# Designing a nanobody against a PIN domain nuclease

The target is a PIN domain nuclease from Desulfurococcales, possibly one domain of a larger protein.

Target sequence: MNKKDYQILLDTSFLLPFLGFKTDDIIINTLPKLRRYYLYYSDLSLLEALWKISKIVKKENLEIIIEGIRLIKKDLYHIRLDERAIEIAINLYMLGHKDLIDDLLYGIAISQDLMFLSIDRSLESFIKEHGYENVFIHPEEIE

Starting nanobody (VHH) sequence: EVQLVESGGGLVQAGGSLRLSCVASGITFRLIIMAWYRQPPGNERDWVATIINNNKGYADSVKGRFTVSRDNAKNTLYLQMNSLEPEDTATYYCWDFENKIWGQGTLVTVSS

Predicted structure:
């Protein structure tokens, strides 16, 4: 194992429990196992999470969401989008993977030498078919 | 300085129930992510249950028998353990994800 194996970029689904939203059991059961890892988040994932919940959010949820964002910023390492991540994402988009936020998150993981924790296998399959480096790590591999 | 103190352990017969408590002190804001672990005699600590806001997760071995809950007003995390089995014998620890601290543990012994 190299240093990268302990540095994990979380996809958006792993941020949702922090914001007080119900998620799949696999997400909830994985988070406690990550205590030995260095965990990273992108503002892209925060934007995507807020976008997804904006359709169902109510005033009574606001306090939980704000406290959740505060915890994310306190406990997780913030990582910025850079030009290499953008180049990778645009290439994936032009090749046919039309989820730009996921493409950018993958690009960040490559550019910053991080593993990418996701429960969605679609992008992983796509990058393998096109000869891209596989930096995905899955919940069943955590421990 | 944050401290966690577990209590409620003891000796119980198989099929019985216990409720464990973990009281947090030195905390000035809400506990968002807390977990229970257990360490059987001569073994490593194993994950038991997690609570994250309104989400709860359980190890397969305790699902349906154990329930995690909390009372934020009392800064207390609970583990309700029902239908106890000898295999549940362990020292039970609470873990605070944010502050990365363990409690001192409370021993649960389940007799056959």
């Amino acid at each position: 194992m190299n240093k990268k194996d302990y540095q994990i970029l979380l996809d958006t689904s792993f941020l949702l429990p922090f914001l007080g939203f119900k998620t799949d059991d696999i997400i909830i059961n994985t988070l406690p196992k990550l205590r030995r890892y260095y965990l990273y988040y992108s503002d892209l994932s925060l934007l995507e999470a807020l976008w997804k919940i904006s359709k169902i959010v109510k005033k009574e949820n606001l306090e939980i969401i704000i406290e959740g964002i505060r915890l994310i910023k306190k406990d997780l390492y913030h990582i910025r989008l850079d030009e290499r991540a953008i180049e990778i994402a645009i290439n994936l988009y032009m090749l046919g993977h039309k989820d730009l936020i996921d493409d950018l998150l993958y690009g960040i993981a490559i550019s910053q030498d991080l593993m990418f924790l996701s429960i969605d296998r679609s992008l992983e399959s796509f990058i393998k078919e096109h000869g891209y480096e596989n930096v995905f790590i899955h919940p069943e591999e955590i421990e | 300085e944050v401290q966690l103190v577990e209590s409620g352990g003891g000796l119980v017969q198989a099929g019985g129930s216990l409720r464990l408590s973990c009281v947090a002190s030195g905390i000035t804001f809400r506990l968002i992510i807390m977990a229970w672990y257990r360490q059987p005699p001569g073994n490593e600590r194993d994950w038991v249950a997690t609570i994250i806001n309104n989400n709860k997760g359980y190890a397969d071995s305790v699902k349906g028998r154990f329930t995690v809950s909390r009372d934020n007003a009392k800064n207390t995390l609970y583990l309700q353990m029902n239908s106890l089995e000898p295999e549940d014998t362990a020292t039970y620890y609470c873990w605070d994800f944010e502050n990365k601290i363990w409690g001192q543990g409370t021993l649960v012994t389940v007799s056959s």

The site spans the target's mixed helix and loop stretch from P17 to R35, strand residue L39, and helical residues between I64 and D75. Numbering is sequential along each chain, not by an antibody scheme.

Every structure and binding outcome here is computed rather than measured. Each step alters the nanobody and is compared with the baseline, the best design so far, which changes only where stated.

## Step 1

What does W95->N in CDR3 do to the predicted strength of the complex?

Result: Weakens it. Tryptophan rests against target R35, which asparagine hardly reaches. Binder F97 picks up contact with R35, but apparently cannot replace the broad indole ring.

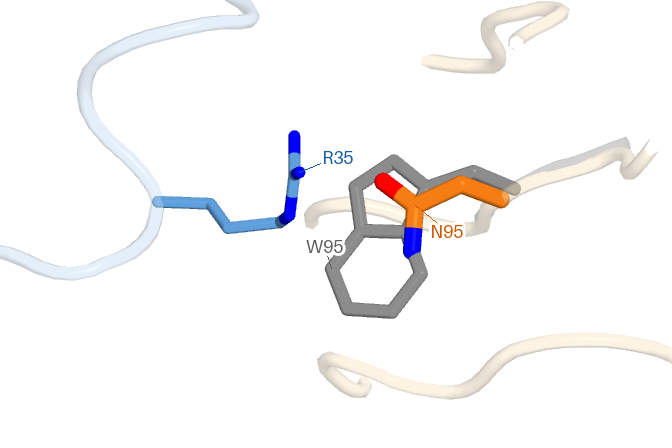
W95->N beside target R35, with the old side chain in gray, the new one in orange and target residues in blue. Only one of the repeated predictions is pictured each time, with dashes for its possible hydrogen bonds; the text goes by what most predictions agree on, which may be fewer bonds.

## Step 2

Does I32->V in CDR1 weaken predicted binding?

Result: No, binding looks unaffected. The shorter valine keeps target L71 but loses E67, and binder Y37 loses its hydrogen bond to target R35. Both contacts seem dispensable here.

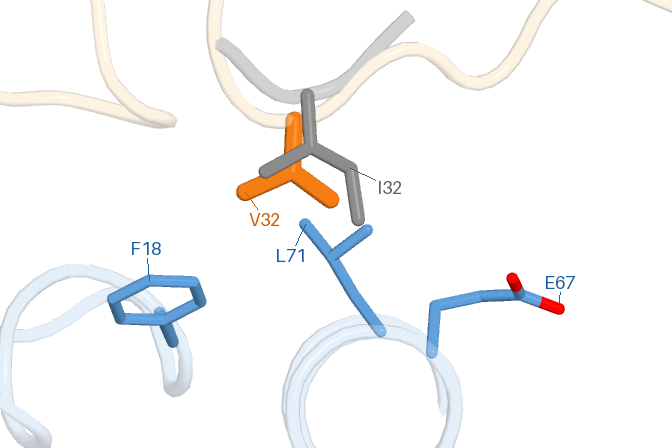
I32->V with target F18, E67 and L71.

## Step 3

Is the target expected to be bound less tightly after E98->L in CDR3?

Result: Yes, less tightly. Glutamate lies against target L71 and forms a salt bridge with K74. Leucine touches target F18, L71 and D75 but cannot pair with a charge, which probably explains the decline.

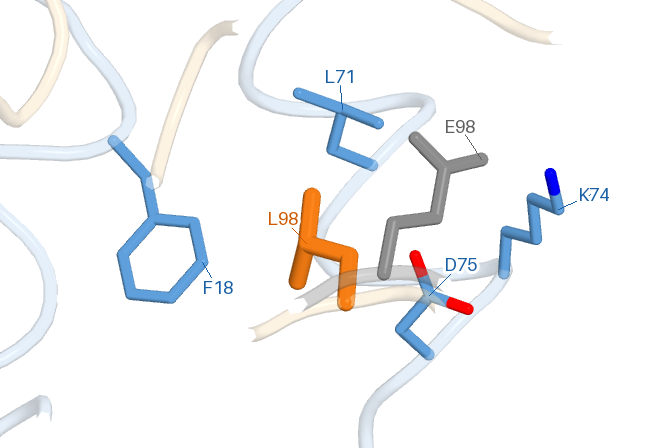
E98->L with target F18, L71, K74 and D75.

## Step 4

Does the I52->M + E98->D variant represent an improvement in predicted binding?

Result: No; binding is neither better nor worse. In CDR2, methionine keeps target P17 and L31 while trading I28 for F18. Aspartate preserves the salt bridge to target K74, though it sits near the similarly charged D75. Gains and losses may cancel.

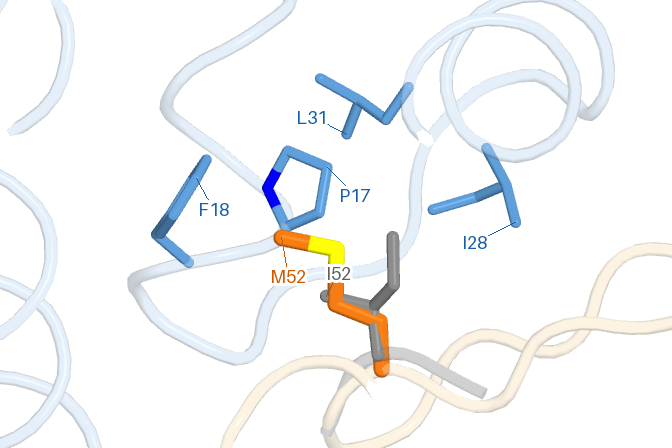
I52->M with target P17, F18, I28 and L31.

## Step 5

What does G57->L in CDR2 do to the modelled strength of the complex?

Result: Weakens it greatly. Glycine just grazes target I28 and N29, and with leucine no reliable binding arrangement emerges. There may be no room for a side chain, or the backbone may need glycine's flexibility.

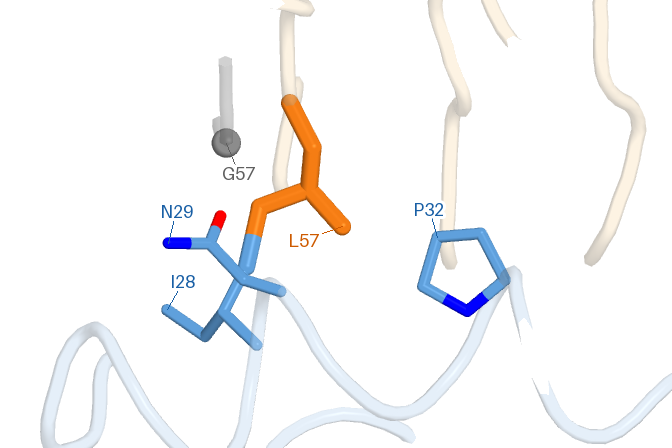
G57->L with target I28, N29 and P32.

## Step 6

Does I52->Y + F97->T weaken predicted binding?

Result: Yes, severely. In the baseline, I52 nestles among target P17, I28 and L31, while F97 in CDR3 brushes target D75. The variant cannot be placed with confidence. Tyrosine may crowd that hydrophobic patch, but either substitution could be responsible.

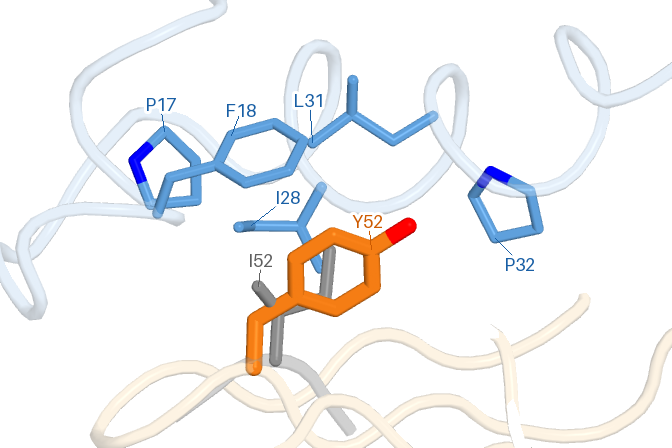
I52->Y with target P17, F18, I28, L31 and P32.

## Step 7

Is the target expected to be bound less tightly after F29->R + N55->Q?

Result: No, more tightly. In CDR1, phenylalanine has no stable partner, whereas arginine lies against target R70. Their charges are alike, but arginines can stack their flat ends. In CDR2, glutamine retains asparagine's hydrogen bonds to the target backbone at F21 and T23 and its contacts with K22 and I28. This step cannot apportion the credit. Both substitutions enter the baseline.

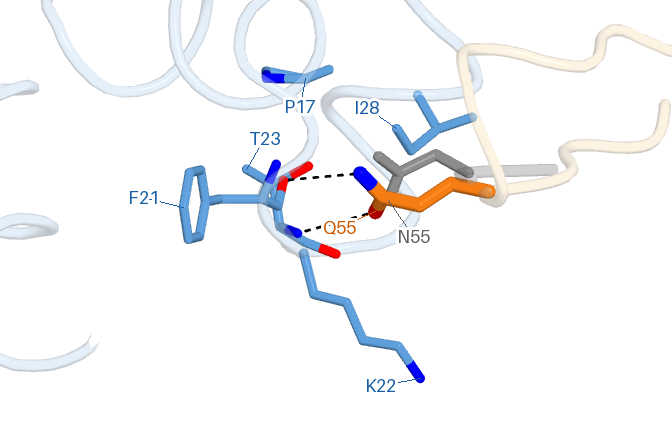
N55->Q with target P17, F21, K22, T23 and I28.

## Step 8

Does the R30->W variant, altered in CDR1, represent an improvement in predicted binding?

Result: No; binding is about the same. Tryptophan settles against target I64, which arginine only skims, but binder R29 loses its packing with target R70. One contact seems to offset the other.

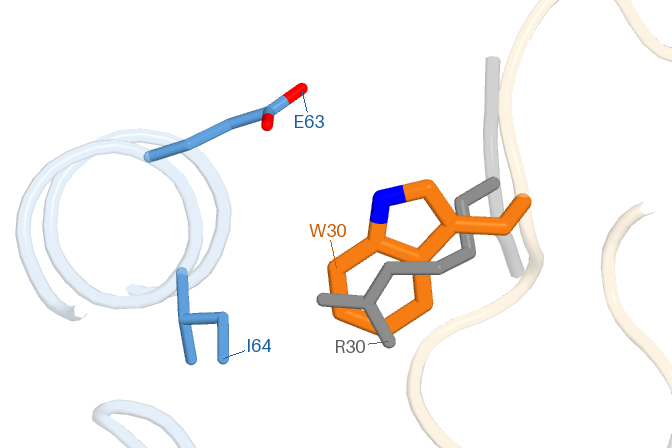
R30->W with target E63 and I64.

## Step 9

What does I33->T + W95->Y do to the computed strength of the complex?

Result: Weakens it. In CDR1, isoleucine presses against target F18 and L71, which the smaller, polar threonine scarcely reaches. Tyrosine, like tryptophan, contacts target R35. Lost hydrophobic contact at 33 is a plausible cause, though the smaller ring at 95 may contribute.

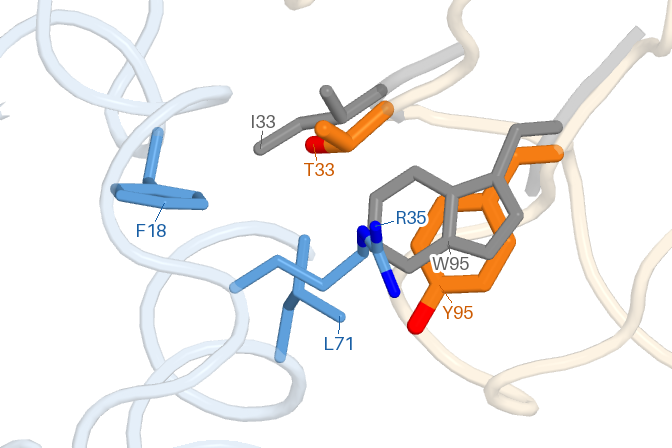
I33->T + W95->Y with target F18, R35 and L71.

## Step 10

Does R29->I + F97->Y weaken predicted binding?

Result: Yes, it does. Isoleucine gives up arginine's contact with target R70 and finds no replacement. The ring at 97 shifts from target F18 to D75, and binder Q55 loses its hydrogen bond to the target's F21 backbone. Either substitution could be costly.

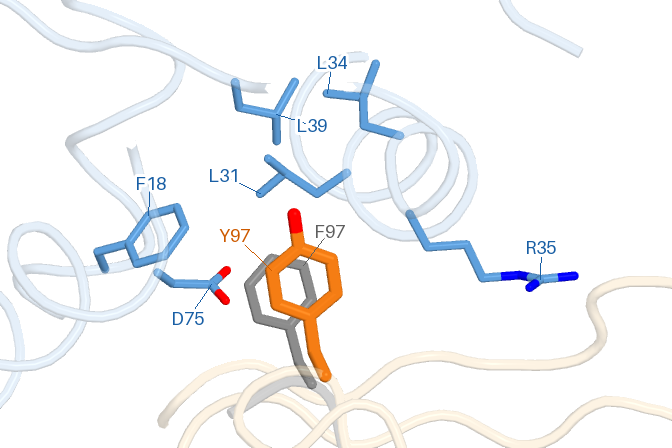
F97->Y with target F18, L31, L34, R35, L39 and D75.

## Step 11

Is the target expected to be bound less tightly after Q55->V?

Result: Yes, much less tightly. Valine still touches the target's G20–K22 loop and I28, but its side chain cannot make glutamine's hydrogen bonds to the F21 and T23 backbone. Nearby, binder N53 loses its bond to the target's P17 backbone. This loop appears to need a polar partner.

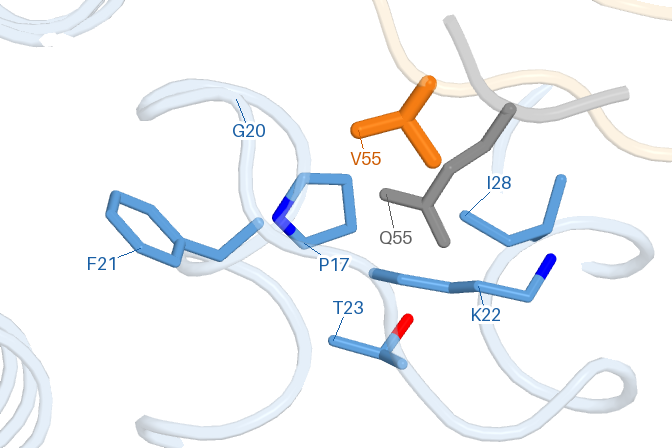
Q55->V with target P17, G20, F21, K22, T23 and I28.

## Step 12

Does the I32->H + K100->S variant represent an improvement in predicted binding?

Result: No, a large regression. Histidine touches target E67 and L71 just as isoleucine does. In CDR3, serine loses lysine's salt bridge to target D75 and gains nothing. That uncompensated loss may matter, as may a polar ring beside target L71.

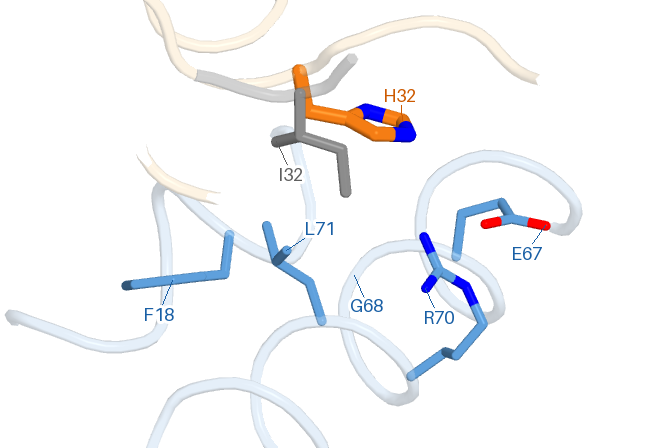
I32->H with target F18, E67, G68, R70 and L71.

## Step 13

What does F97->W do to the predicted strength of the complex?

Result: Strengthens it. Phenylalanine leans on target F18, whereas tryptophan reaches L31, L34, R35 and L39 and hydrogen bonds to D75. Its large ring and NH donor seem well suited to a hydrophobic pocket with an acidic edge. Binder Y58 also gains a backbone hydrogen bond to target N29. W97 joins the baseline.

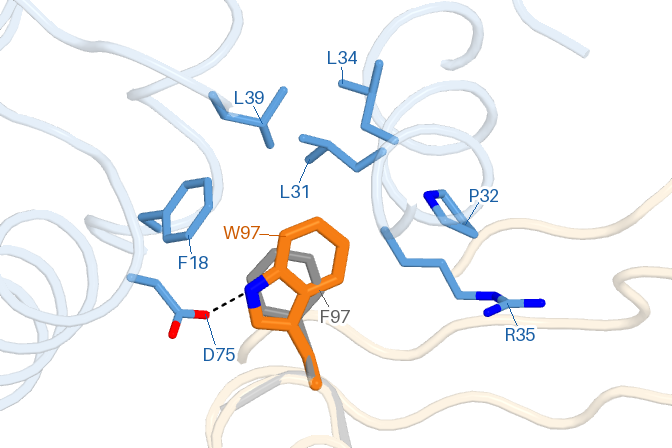
F97->W with target F18, L31, P32, L34, R35, L39 and D75.

## Step 14

Does R29->Y + G57->S weaken modelled binding?

Result: Yes, greatly. Tyrosine keeps contact with target R70 without arginine's like charge. Serine presses on target I28, which glycine only grazes, and neighbouring binder Y58 loses its bond to target N29. Together with step 5, this suggests that position 57 tolerates side chains poorly, although Y29 may share the blame.

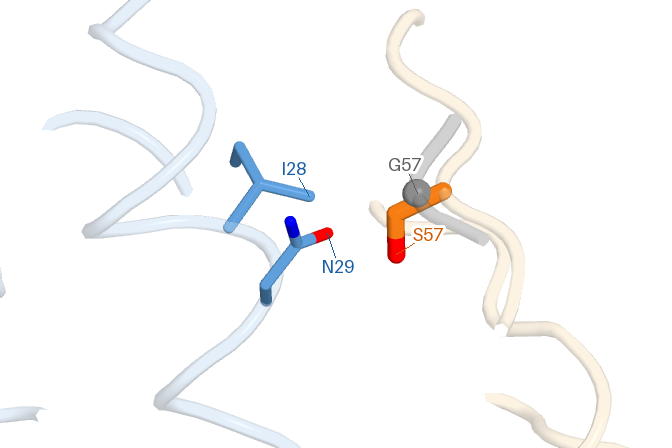
G57->S with target I28 and N29.

## Step 15

Is the target expected to be bound less tightly after I52->V + K100->D?

Result: No, more tightly. Valine keeps isoleucine's contacts with target P17, I28 and L31. Aspartate gives up the salt bridge to target D75 and lies against the positively charged R35, so that bridge is not essential.

Binder W95 gains target P32, while W97 gains target L71 and a backbone hydrogen bond to R35. Binder I33, Y37 and W102 lose some contact. CDR3 may be seated better, but neither substitution is tested alone. Both enter the baseline.

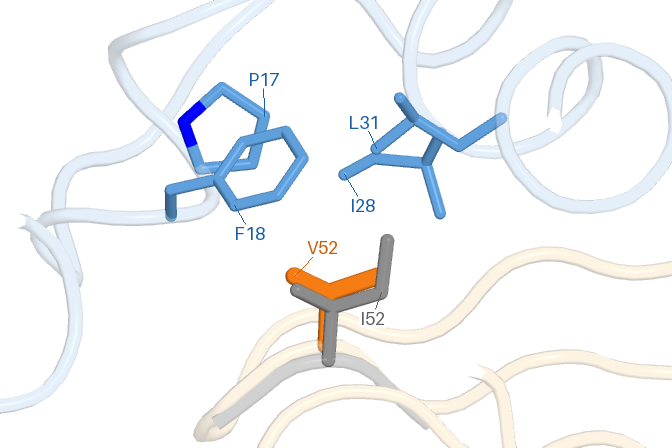
I52->V with target P17, F18, I28 and L31.

## Step 16

Does the Q55->N variant represent an improvement in predicted binding?

Result: No; binding is neither better nor worse. In this baseline, glutamine bonds to the target's T23 backbone and touches I28. Asparagine adds the F21 backbone bond and K22 contact, and binder K63 pairs with target D25, without evident benefit. Either amide serves, which hints that R29 supplies the gain in step 7.

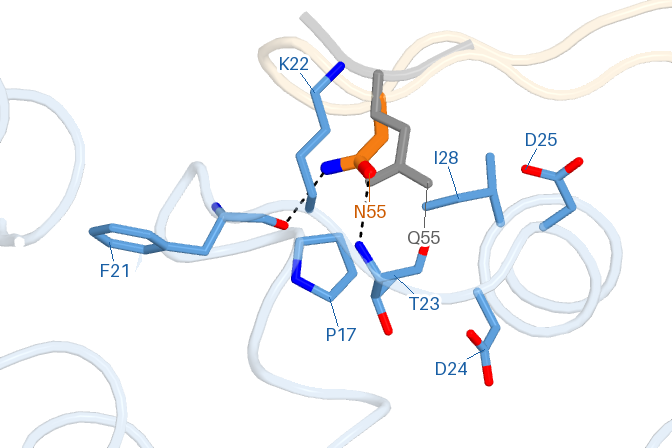
Q55->N with target P17, F21, K22, T23, D24, D25 and I28.

## Step 17

What does T50->N in CDR2 do to the computed strength of the complex?

Result: Nothing notable. Both residues sit against target P32. Asparagine adds a hydrogen bond to the target's I28 backbone, and binder K63 again pairs with target D25. The contacts do not explain why this brings no gain.

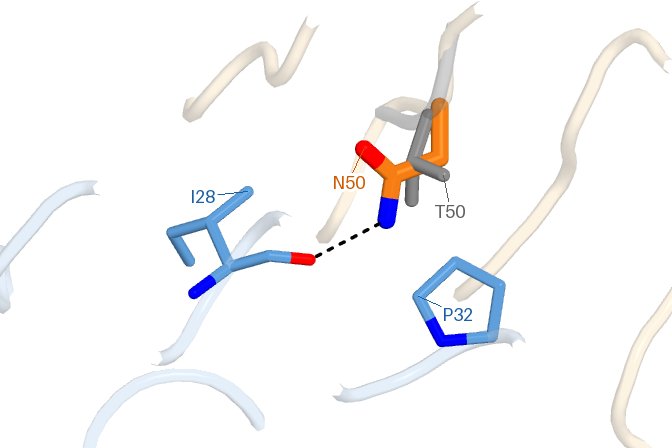
T50->N with target I28 and P32.

## Step 18

Does V52->F + W95->V weaken predicted binding?

Result: Yes, greatly. Phenylalanine keeps target P17, I28 and L31 and adds F18. Valine at 95 loses tryptophan's hold on target P32 and R35, and binder W97 slips away from target L34 and L39. Losing W95 is a likely cause, given step 1, but the bulk at 52 may also hurt.

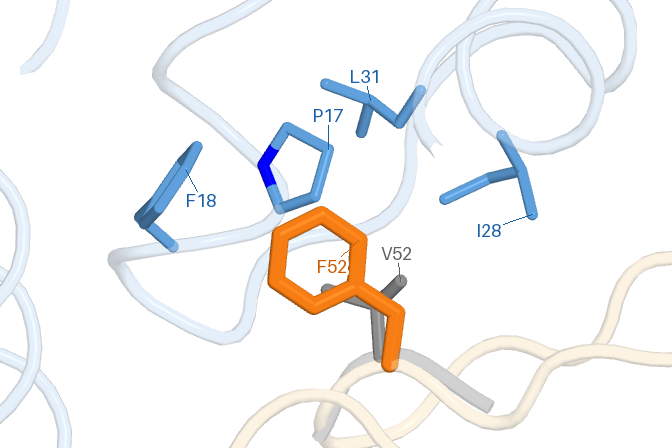
V52->F with target P17, F18, I28 and L31.

## The final design

The best design comes from step 15 and carries F29->R + I52->V + N55->Q + F97->W + K100->D. It is predicted to bind far better than the starting nanobody, with a confidently modelled interface.

Final sequence: EVQLVESGGGLVQAGGSLRLSCVASGITRRLIIMAWYRQPPGNERDWVATIVNNQKGYADSVKGRFTVSRDNAKNTLYLQMNSLEPEDTATYYCWDWENDIWGQGTLVTVSS

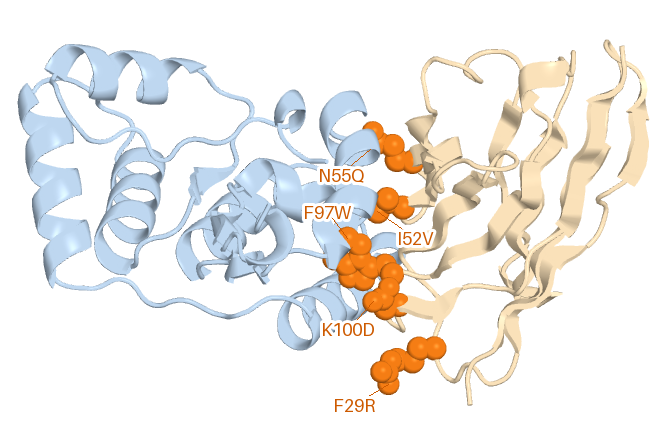
The whole final complex, with the target in pale blue, the binder in pale orange and side chains that differ from the start as orange spheres.

## What this target wants from a binder

In CDR3, the predictions favor tryptophan at 95, over target P32 and R35, and at 97, among target L31, L34, L39 and L71 with a hydrogen bond to D75. They also favor an acid at 98 to pair with target K74. Aspartate at 100, beside target R35, is supported only together with V52.

In CDR2, they favor an aliphatic residue at 52 against target P17, I28 and L31, an amide at 55 to bond with the target's loop backbone, and glycine at 57. Binder N53 adds bonds to the target's P17 and F18 backbone, though it is never varied.

In CDR1, they favor hydrophobic residues at 32 and 33 against target L71 and F18, and probably arginine at 29 beside target R70. Positions 30 and 50 each tolerate the alternative tried.

The predictions argue against shrinking W95, replacing the polar groups at 55 or 98 with hydrocarbon, and adding a side chain at 57. Aromatic rings at 52 also look risky, though they appear only in paired substitutions.